Scientist: The target is 8-oxo-dGTP diphosphatase from the Parcubacteria group: MTNKLSYIGTKAIICDGDKILITQEPLTFIGGGKWELPGGKLSEGEEQTPLEESLRREIEEELGKNIRVKIENVVDIVRRPWNKPGAQANLVFLATFRCTYISGDITLSDENHAFAWVTKDELKNYEFISGYLPVLENFFEKTK

The starting antibody Fv, with heavy (HC) and light (LC) chains each numbered sequentially, is: VH: QVQLVQSGAEVKKPGESVKVSCKASGYTFTDYAIHWVRQAPGQGLEWMGWIIPYNDETQYNEKFKGRVTITADKSTSTAYMELSSLRSEDTAVYYCARSKSYMDYWGQGTTVTVSS VL: DIQMTQSPSSLSASVGDRVTITCKASQNIHQVLAWYQQKPGKAPKLLISSASTLQSGVPSRFSGSGSGTDFTLTISSLQPEDFATYFCQQSFPTRWTFGQGTKVEIK

Predicted starting complex, target first:
Amino acid sequence: MTNKLSYIGTKAIICDGDKILITQEPLTFIGGGKWELPGGKLSEGEEQTPLEESLRREIEEELGKNIRVKIENVVDIVRRPWNKPGAQANLVFLATFRCTYISGDITLSDENHAFAWVTKDELKNYEFISGYLPVLENFFEKTK
Amino acid sequence: QVQLVQSGAEVKKPGESVKVSCKASGYTFTDYAIHWVRQAPGQGLEWMGWIIPYNDETQYNEKFKGRVTITADKSTSTAYMELSSLRSEDTAVYYCARSKSYMDYWGQGTTVTVSS
Amino acid sequence: DIQMTQSPSSLSASVGDRVTITCKASQNIHQVLAWYQQKPGKAPKLLISSASTLQSGVPSRFSGSGSGTDFTLTISSLQPEDFATYFCQQSFPTRWTFGQGTKVEIK
């Protein structure tokens, strides 16, 4: 009997009032131009690192060093296929944290094409990578 | 150092085709898209399309769809743009440029002149 | 396709002047806007990405601002090497478009 392999990582639902932050993958990536959340897979050596600390690293790498965010609690999991050539697993689990925007400007790294602050009603205007939209819809419903 | 070196100037007659090359060096060719942008004399910049050399995915400006073909050869790190059914209005300088989200390096340009 | 409208189409200015060029998108492009400088006979050069991010080696007298549909390029104190044509460009959808250009000429 063979256990299922998965990549693991973290994602942030960063809230500012009734809006959340979404990010867009670069057009040059496989599946590029679709929208997702800030965050990513754990780095080598983070096997024992608290997930909040790993998420803080990802936020700084992707959104720059000037944004201030309070990382709160895990509220869901983005579970999706991972079909990149050469991958050792075809699944990824992303622990998804509620976060609160405090202050500061966003400076995107080249790992992201765009960002947007969006309300619940605006979600339908965006094409998301598989797995994100149901999580975001549930998030907004649970926080009414 | 990143370089994009384009093929030399071309003189063509109406109805012919032209194929311009863009050889990339100094970076991993498959990590970036290649765009083609043209500029007619005294005019602004006009985006023609892009290719993602990693998987050969392309996107074209609708104005040129049906006449432009963008290709890439990973083994030589070279992108190509072929424009068919040339008209005098296609006289322009043709540039290639690389991008992830923005065109940070450009080729030197290739002048294509279409005259009878 | 998204249309990009630059203003003005040309301007005359002196060394030391503050120059402002605007760019309007026909629909929301968030911050996905670049500014390029082009000198005669040369390829364009990327100055600013993501509406406000200066590229490496670009003098700090250049700045960009805006989001949504309205964007501005500012040169705080014009220098002799800044006489050129400036283009805005959106890359938000998969089809990219340039503004018509703004020629900055010496007065």

Colleague: All structures and effects of edits here are computed predictions, not measurements.

Scientist: With that design as the template, what does LC Pro93 to Tyr do?

Colleague: The proline only grazes target Leu27. The variant scores level with the template, so the edit isn't kept. Tyrosine finds no lasting contact, which probably explains the tie.

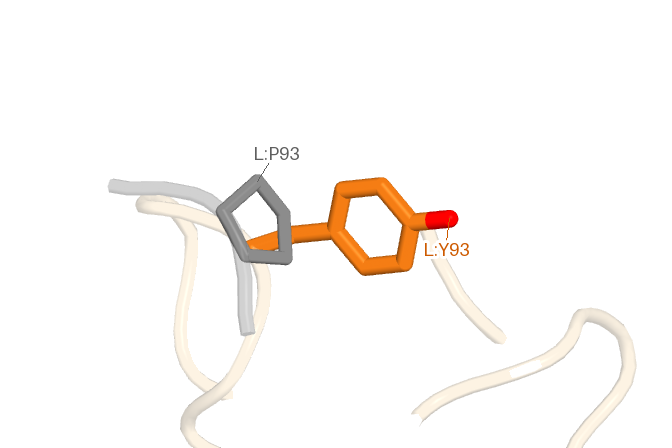
LC Pro93 to Tyr, with the old side chain gray and the new one orange; target residues, blue in close-ups, are too distant to appear here. The close-ups each come from a single predicted structure, whose polar contacts are dashed; the text follows the consensus of the predictions, so the two can differ.

Scientist: And LC Ser91 to Asn?

Colleague: Ser91 hydrogen-bonds through its backbone to target His113. The edit is predicted to impair binding. Asparagine keeps that bond and also rests against His113, so the contacts don't explain the drop.

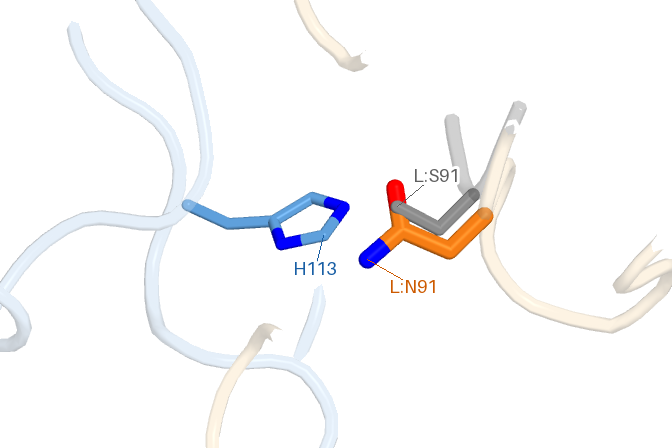
LC Ser91 to Asn, beside target His113.

Scientist: What about HC Tyr102 to Asp?

Colleague: The tyrosine just brushes target His113. This variant scores below the template. Aspartate holds no stable contact, and although HC Trp50 gains target Leu27, packing is lost between HC Ser101 and target His113 and between LC His30 and target Tyr126. The ring may help position other interface residues.

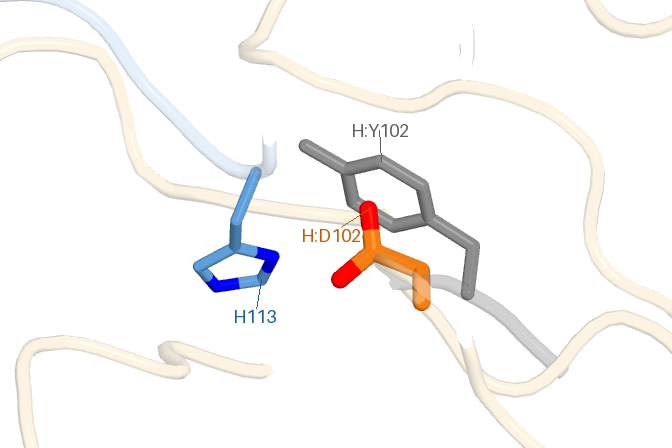
HC Tyr102 to Asp, near target His113.

Scientist: Suppose HC Ala33 to Gly, HC Ser99 to Thr and LC Phe92 to Leu come together?

Colleague: Both HC residues skim target Thr28, while Phe92 lies against target Trp35. The trio scores far below the template. No reliable binding pose emerges, and no single edit can be blamed.

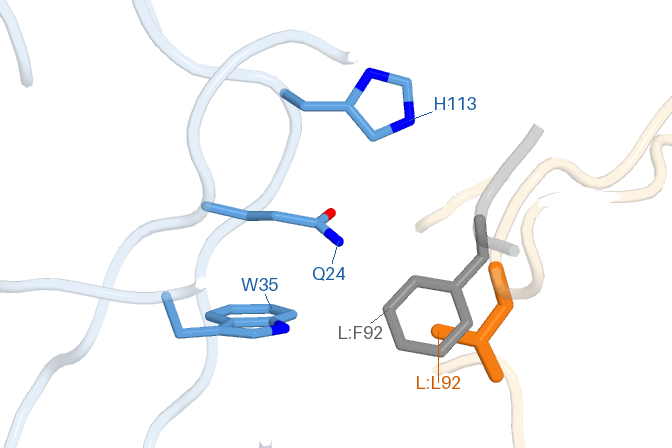
LC Phe92 to Leu, overlaid on the template's pose, with target Gln24, Trp35 and His113.

Scientist: How about HC Tyr54 to Asp, LC Gln31 to Tyr and LC Val32 to Tyr?

Colleague: Tyr54 contacts target Ile30, Gln31 touches target Phe115 and hydrogen-bonds to its backbone, and Val32 meets target His113 and Ala114. Together the edits are predicted to impair binding severely, leaving the pose uncertain. Two new rings might crowd that target strand, but the effects can't be separated.

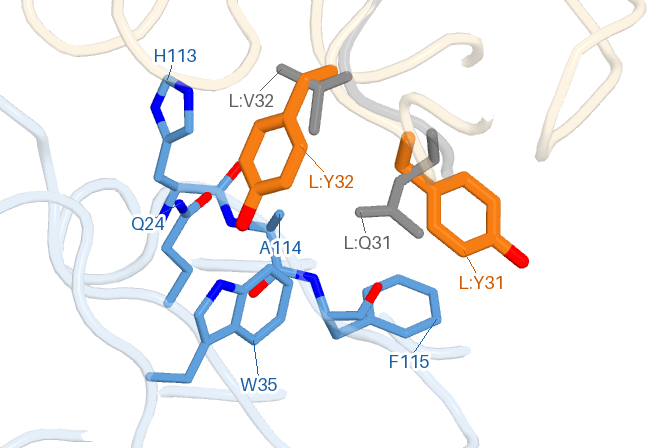
LC Gln31 to Tyr and Val32 to Tyr, overlaid on the template's pose, with target His113, Ala114 and Phe115.

Scientist: What does HC Ser99 to Val do alone?

Colleague: Serine hardly reaches target Thr28, yet the variant scores far below the template and has no dependable pose. So faint a contact can't explain that; perhaps a branched side chain distorts CDR-H3.

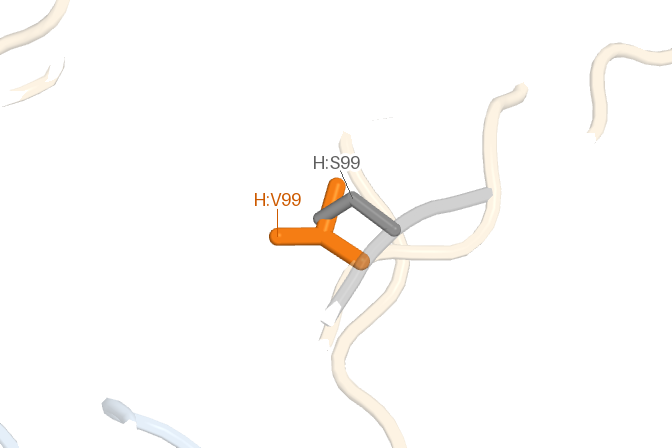
HC Ser99 to Val, with no target residue near enough to draw.

Scientist: And HC Glu57 to Asn, LC His30 to Asn and LC Gln31 to Asn?

Colleague: Glu57 has no regular partner. His30 contacts target Ala116 and Tyr126, hydrogen-bonding to the latter, and Gln31 holds target Phe115. This combination scores far below the template, with no trustworthy placement. The shorter LC side chains may fall short of their partners, though neither edit is isolated.

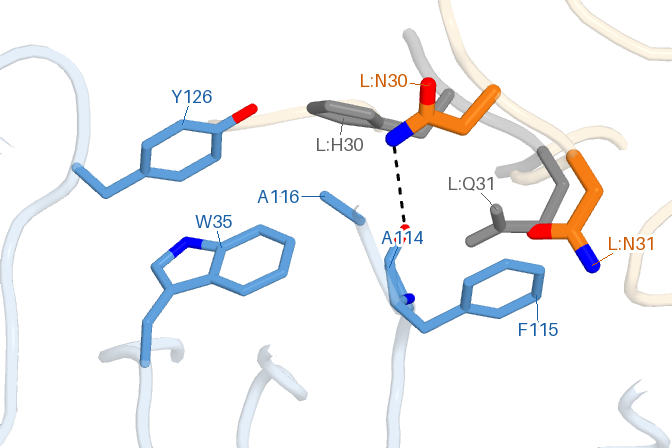
LC His30 to Asn and Gln31 to Asn, with target Phe115, Ala116 and Tyr126.

Scientist: What happens with HC Ile52 to Val?

Colleague: Isoleucine sits against target Thr28. Predicted binding is about the same, and the template stays. Valine keeps the contact, so the extra carbon seems dispensable.

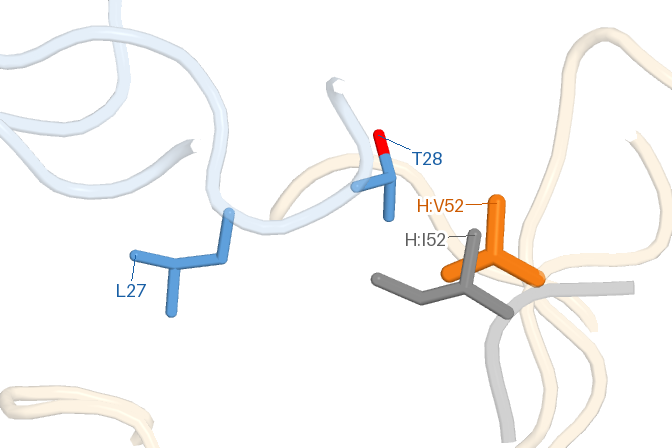
HC Ile52 to Val, beside target Leu27 and Thr28.

Scientist: And LC His30 to Val?

Colleague: That histidine engages target Ala116 and Tyr126. The edit is predicted to impair binding sharply. Valine merely brushes target Ala114 and Phe115, although HC Trp50 gains target Leu27. It may be too short to reach a useful partner.

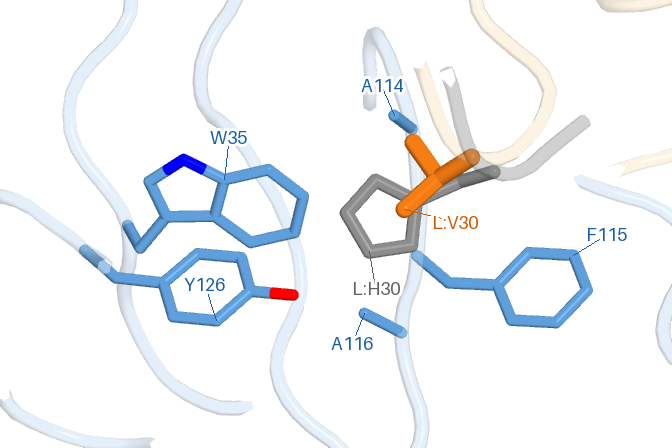
LC His30 to Val, with target Ala114, Phe115, Ala116 and Tyr126.

Scientist: What about LC Gln31 to Met?

Colleague: Glutamine lies against target Phe115 and bonds to its backbone. With methionine, the variant scores far below the template, and its pose is unresolved. Methionine has similar length but no amide, which suggests the hydrogen bond matters.

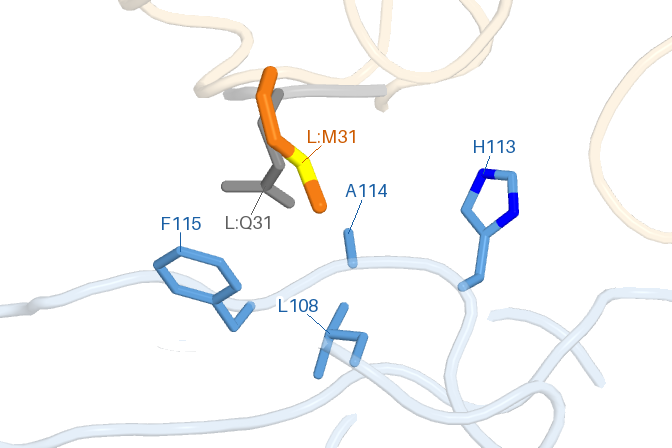
LC Gln31 to Met, with target Leu108, His113, Ala114 and Phe115.

Scientist: How do HC Tyr54 to Phe, HC Ser101 to Glu and LC Gln31 to Ala fare?

Colleague: The originals contact target Ile30, His113 and Phe115 respectively, the latter two with hydrogen bonds. The set is predicted to impair binding greatly, and no clear pose results. Losing the Gln31 amide could contribute, but so could the other edits.

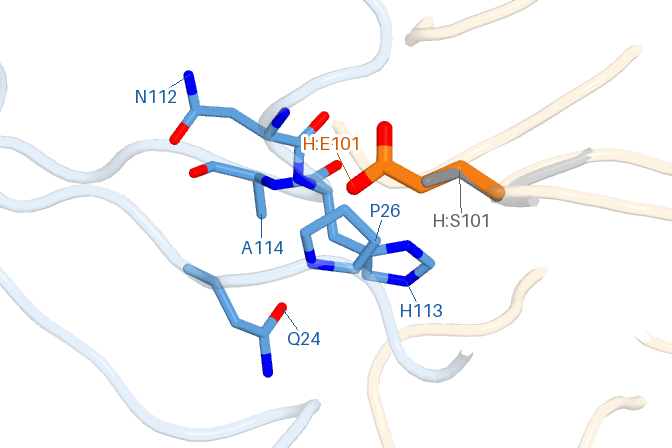
HC Ser101 to Glu, overlaid on the template's pose, with target Pro26, Asn112 and His113.

Scientist: And LC Thr94 to Phe?

Colleague: Threonine only grazes target Leu27. This variant scores far above the template and replaces it. The ring nestles among target Gln24, Pro26, Leu27, Gly33 and His113, probably burying surface that threonine leaves open. HC Trp50 gains target Leu27, HC Ile52 shifts there from target Thr28, and LC Phe92 adds target Ala114.

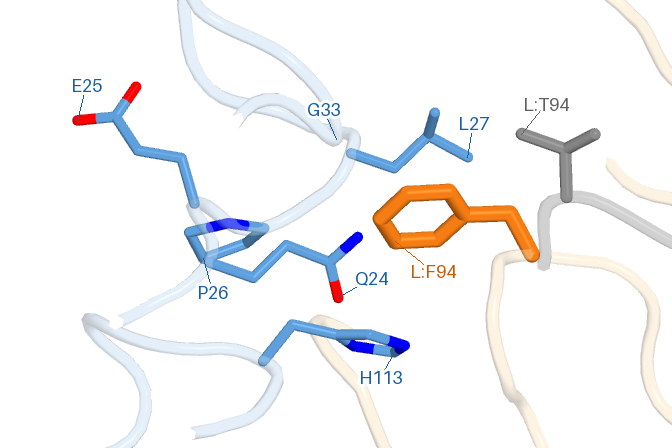
LC Thr94 to Phe, with target Gln24, Pro26, Leu27, Gly33 and His113.

Scientist: On that template, what does HC Ser101 to His do?

Colleague: Serine touches target His113 and hydrogen-bonds to it. The variant scores far below the template. Histidine keeps those interactions, contacts target Pro26 and Asp110, and bonds to the target backbone at Asp110 and Asn112. The contacts don't explain the loss, though fitting the larger ring may cause strain.

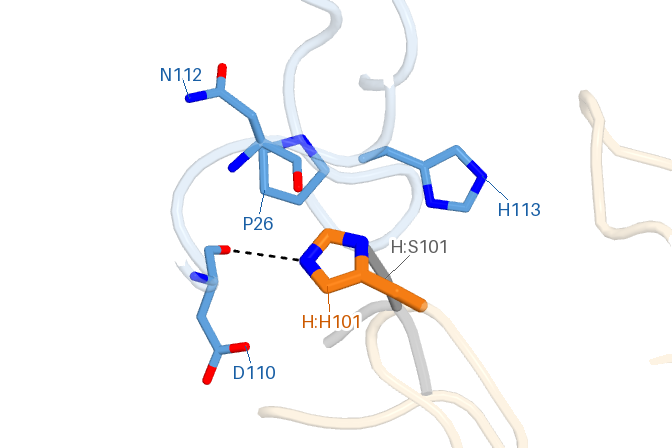
HC Ser101 to His, with target Pro26, Asp110, Asn112 and His113.

Scientist: What about LC Thr53 to Asn?

Colleague: Threonine lightly touches target Thr107. The two designs score about evenly, so the template is unchanged. Asparagine bonds to the backbone of target Leu108, perhaps only repaying the cost of displacing water.

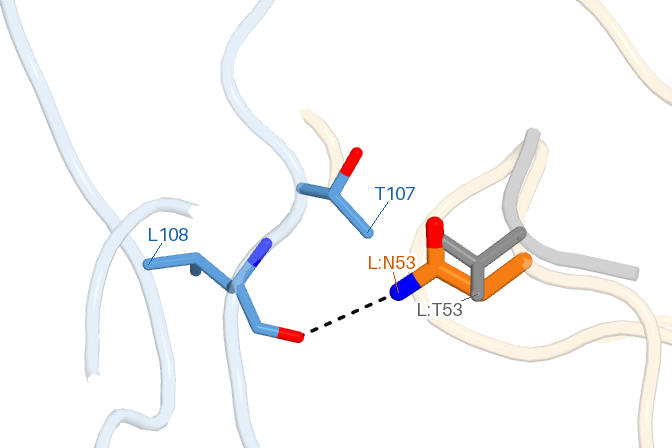
LC Thr53 to Asn, beside target Thr107 and Leu108.

Scientist: And HC Ser101 to Val?

Colleague: Again, serine's hydrogen-bond partner is target His113. Valine is predicted to impair binding. It still touches His113 but loses the bond, and HC Lys100 stops packing against target Asp110, while LC Thr53 settles against target Thr107. Taken together, the variants at 101 suggest a need for something both small and polar.

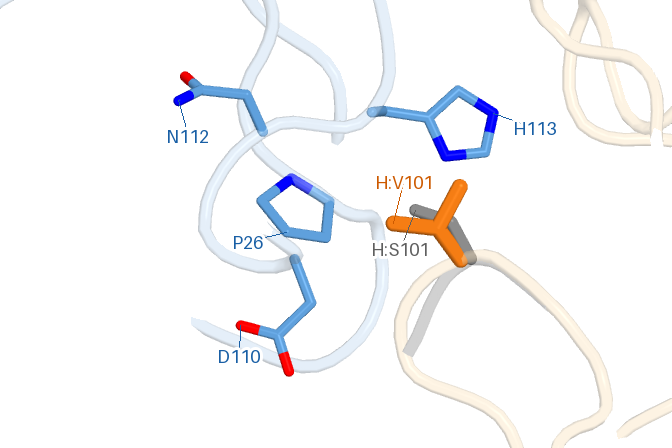
HC Ser101 to Val, with target Pro26, Asp110, Asn112 and His113.

Scientist: Suppose HC Tyr54 to His, LC His30 to Leu and LC Thr53 to Asn come together?

Colleague: In this template their contacts are faint: Tyr54 with target Pro85, His30 with target Phe115, Ala116 and Tyr126, and Thr53 with target Thr107. The set is predicted to improve binding and becomes the template. His54 brushes target Ile30, Leu30 lies against target Trp35, and Asn53 meets target Thr107. Leucine on an aromatic ring is a plausible hydrophobic gain, but no edit can take sole credit.

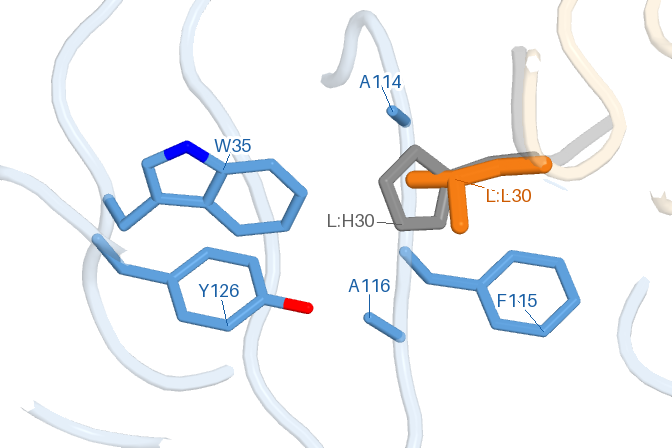
LC His30 to Leu, with target Trp35, Phe115, Ala116 and Tyr126.

Scientist: What does HC Ala33 to Leu do?

Colleague: Alanine scarcely reaches target Thr28. The variant scores above the template, and the edit is kept. Leucine covers target Leu27 and Thr28, while HC Ile52 gives up Leu27. The longer nonpolar side chain probably fits that loop more closely.

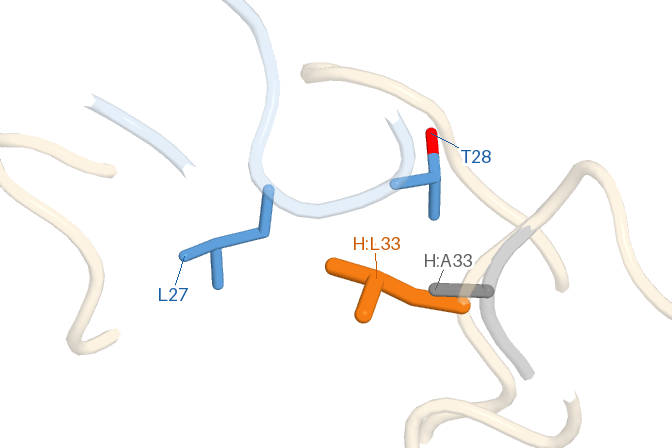
HC Ala33 to Leu, beside target Leu27 and Thr28.

Scientist: Which design comes out best overall?

Colleague: The one combining HC Ala33 to Leu, HC Tyr54 to His, LC His30 to Leu, LC Thr53 to Asn and LC Thr94 to Phe. It scores far above the start, with a confidently predicted interface: VH: QVQLVQSGAEVKKPGESVKVSCKASGYTFTDYLIHWVRQAPGQGLEWMGWIIPHNDETQYNEKFKGRVTITADKSTSTAYMELSSLRSEDTAVYYCARSKSYMDYWGQGTTVTVSS VL: DIQMTQSPSSLSASVGDRVTITCKASQNILQVLAWYQQKPGKAPKLLISSASNLQSGVPSRFSGSGSGTDFTLTISSLQPEDFATYFCQQSFPFRWTFGQGTKVEIK

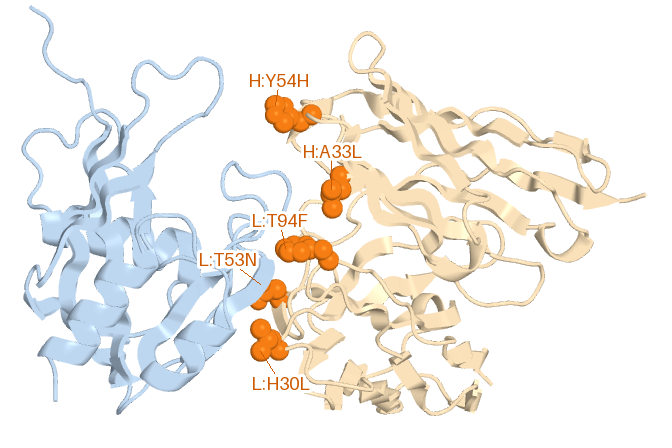
The final complex, with the target pale blue, the binder pale orange and side chains that differ from the start as orange spheres.

Scientist: So what does this target want from a binder?

Colleague: The predictions favor nonpolar cover around target Leu27, chiefly from an aromatic ring at LC 94, joined by HC Leu33 and Trp50. Nearby, LC Leu30 and Phe92 cover target Trp35.

Along the target strand from His113 to Phe115, they favor keeping the polar contacts: a small hydroxyl at HC 101 for His113 and glutamine at LC 31 for the Phe115 backbone. LC Val32 lies against this strand, and the backbones of LC Ser91 and Pro93 bond to target His113.

They disfavor histidine or valine at HC 101, valine at HC 99 or LC 30, aspartate at HC 102, asparagine at LC 91 and replacing LC Gln31. Extra hydrogen bonds alone don't ensure better predicted binding.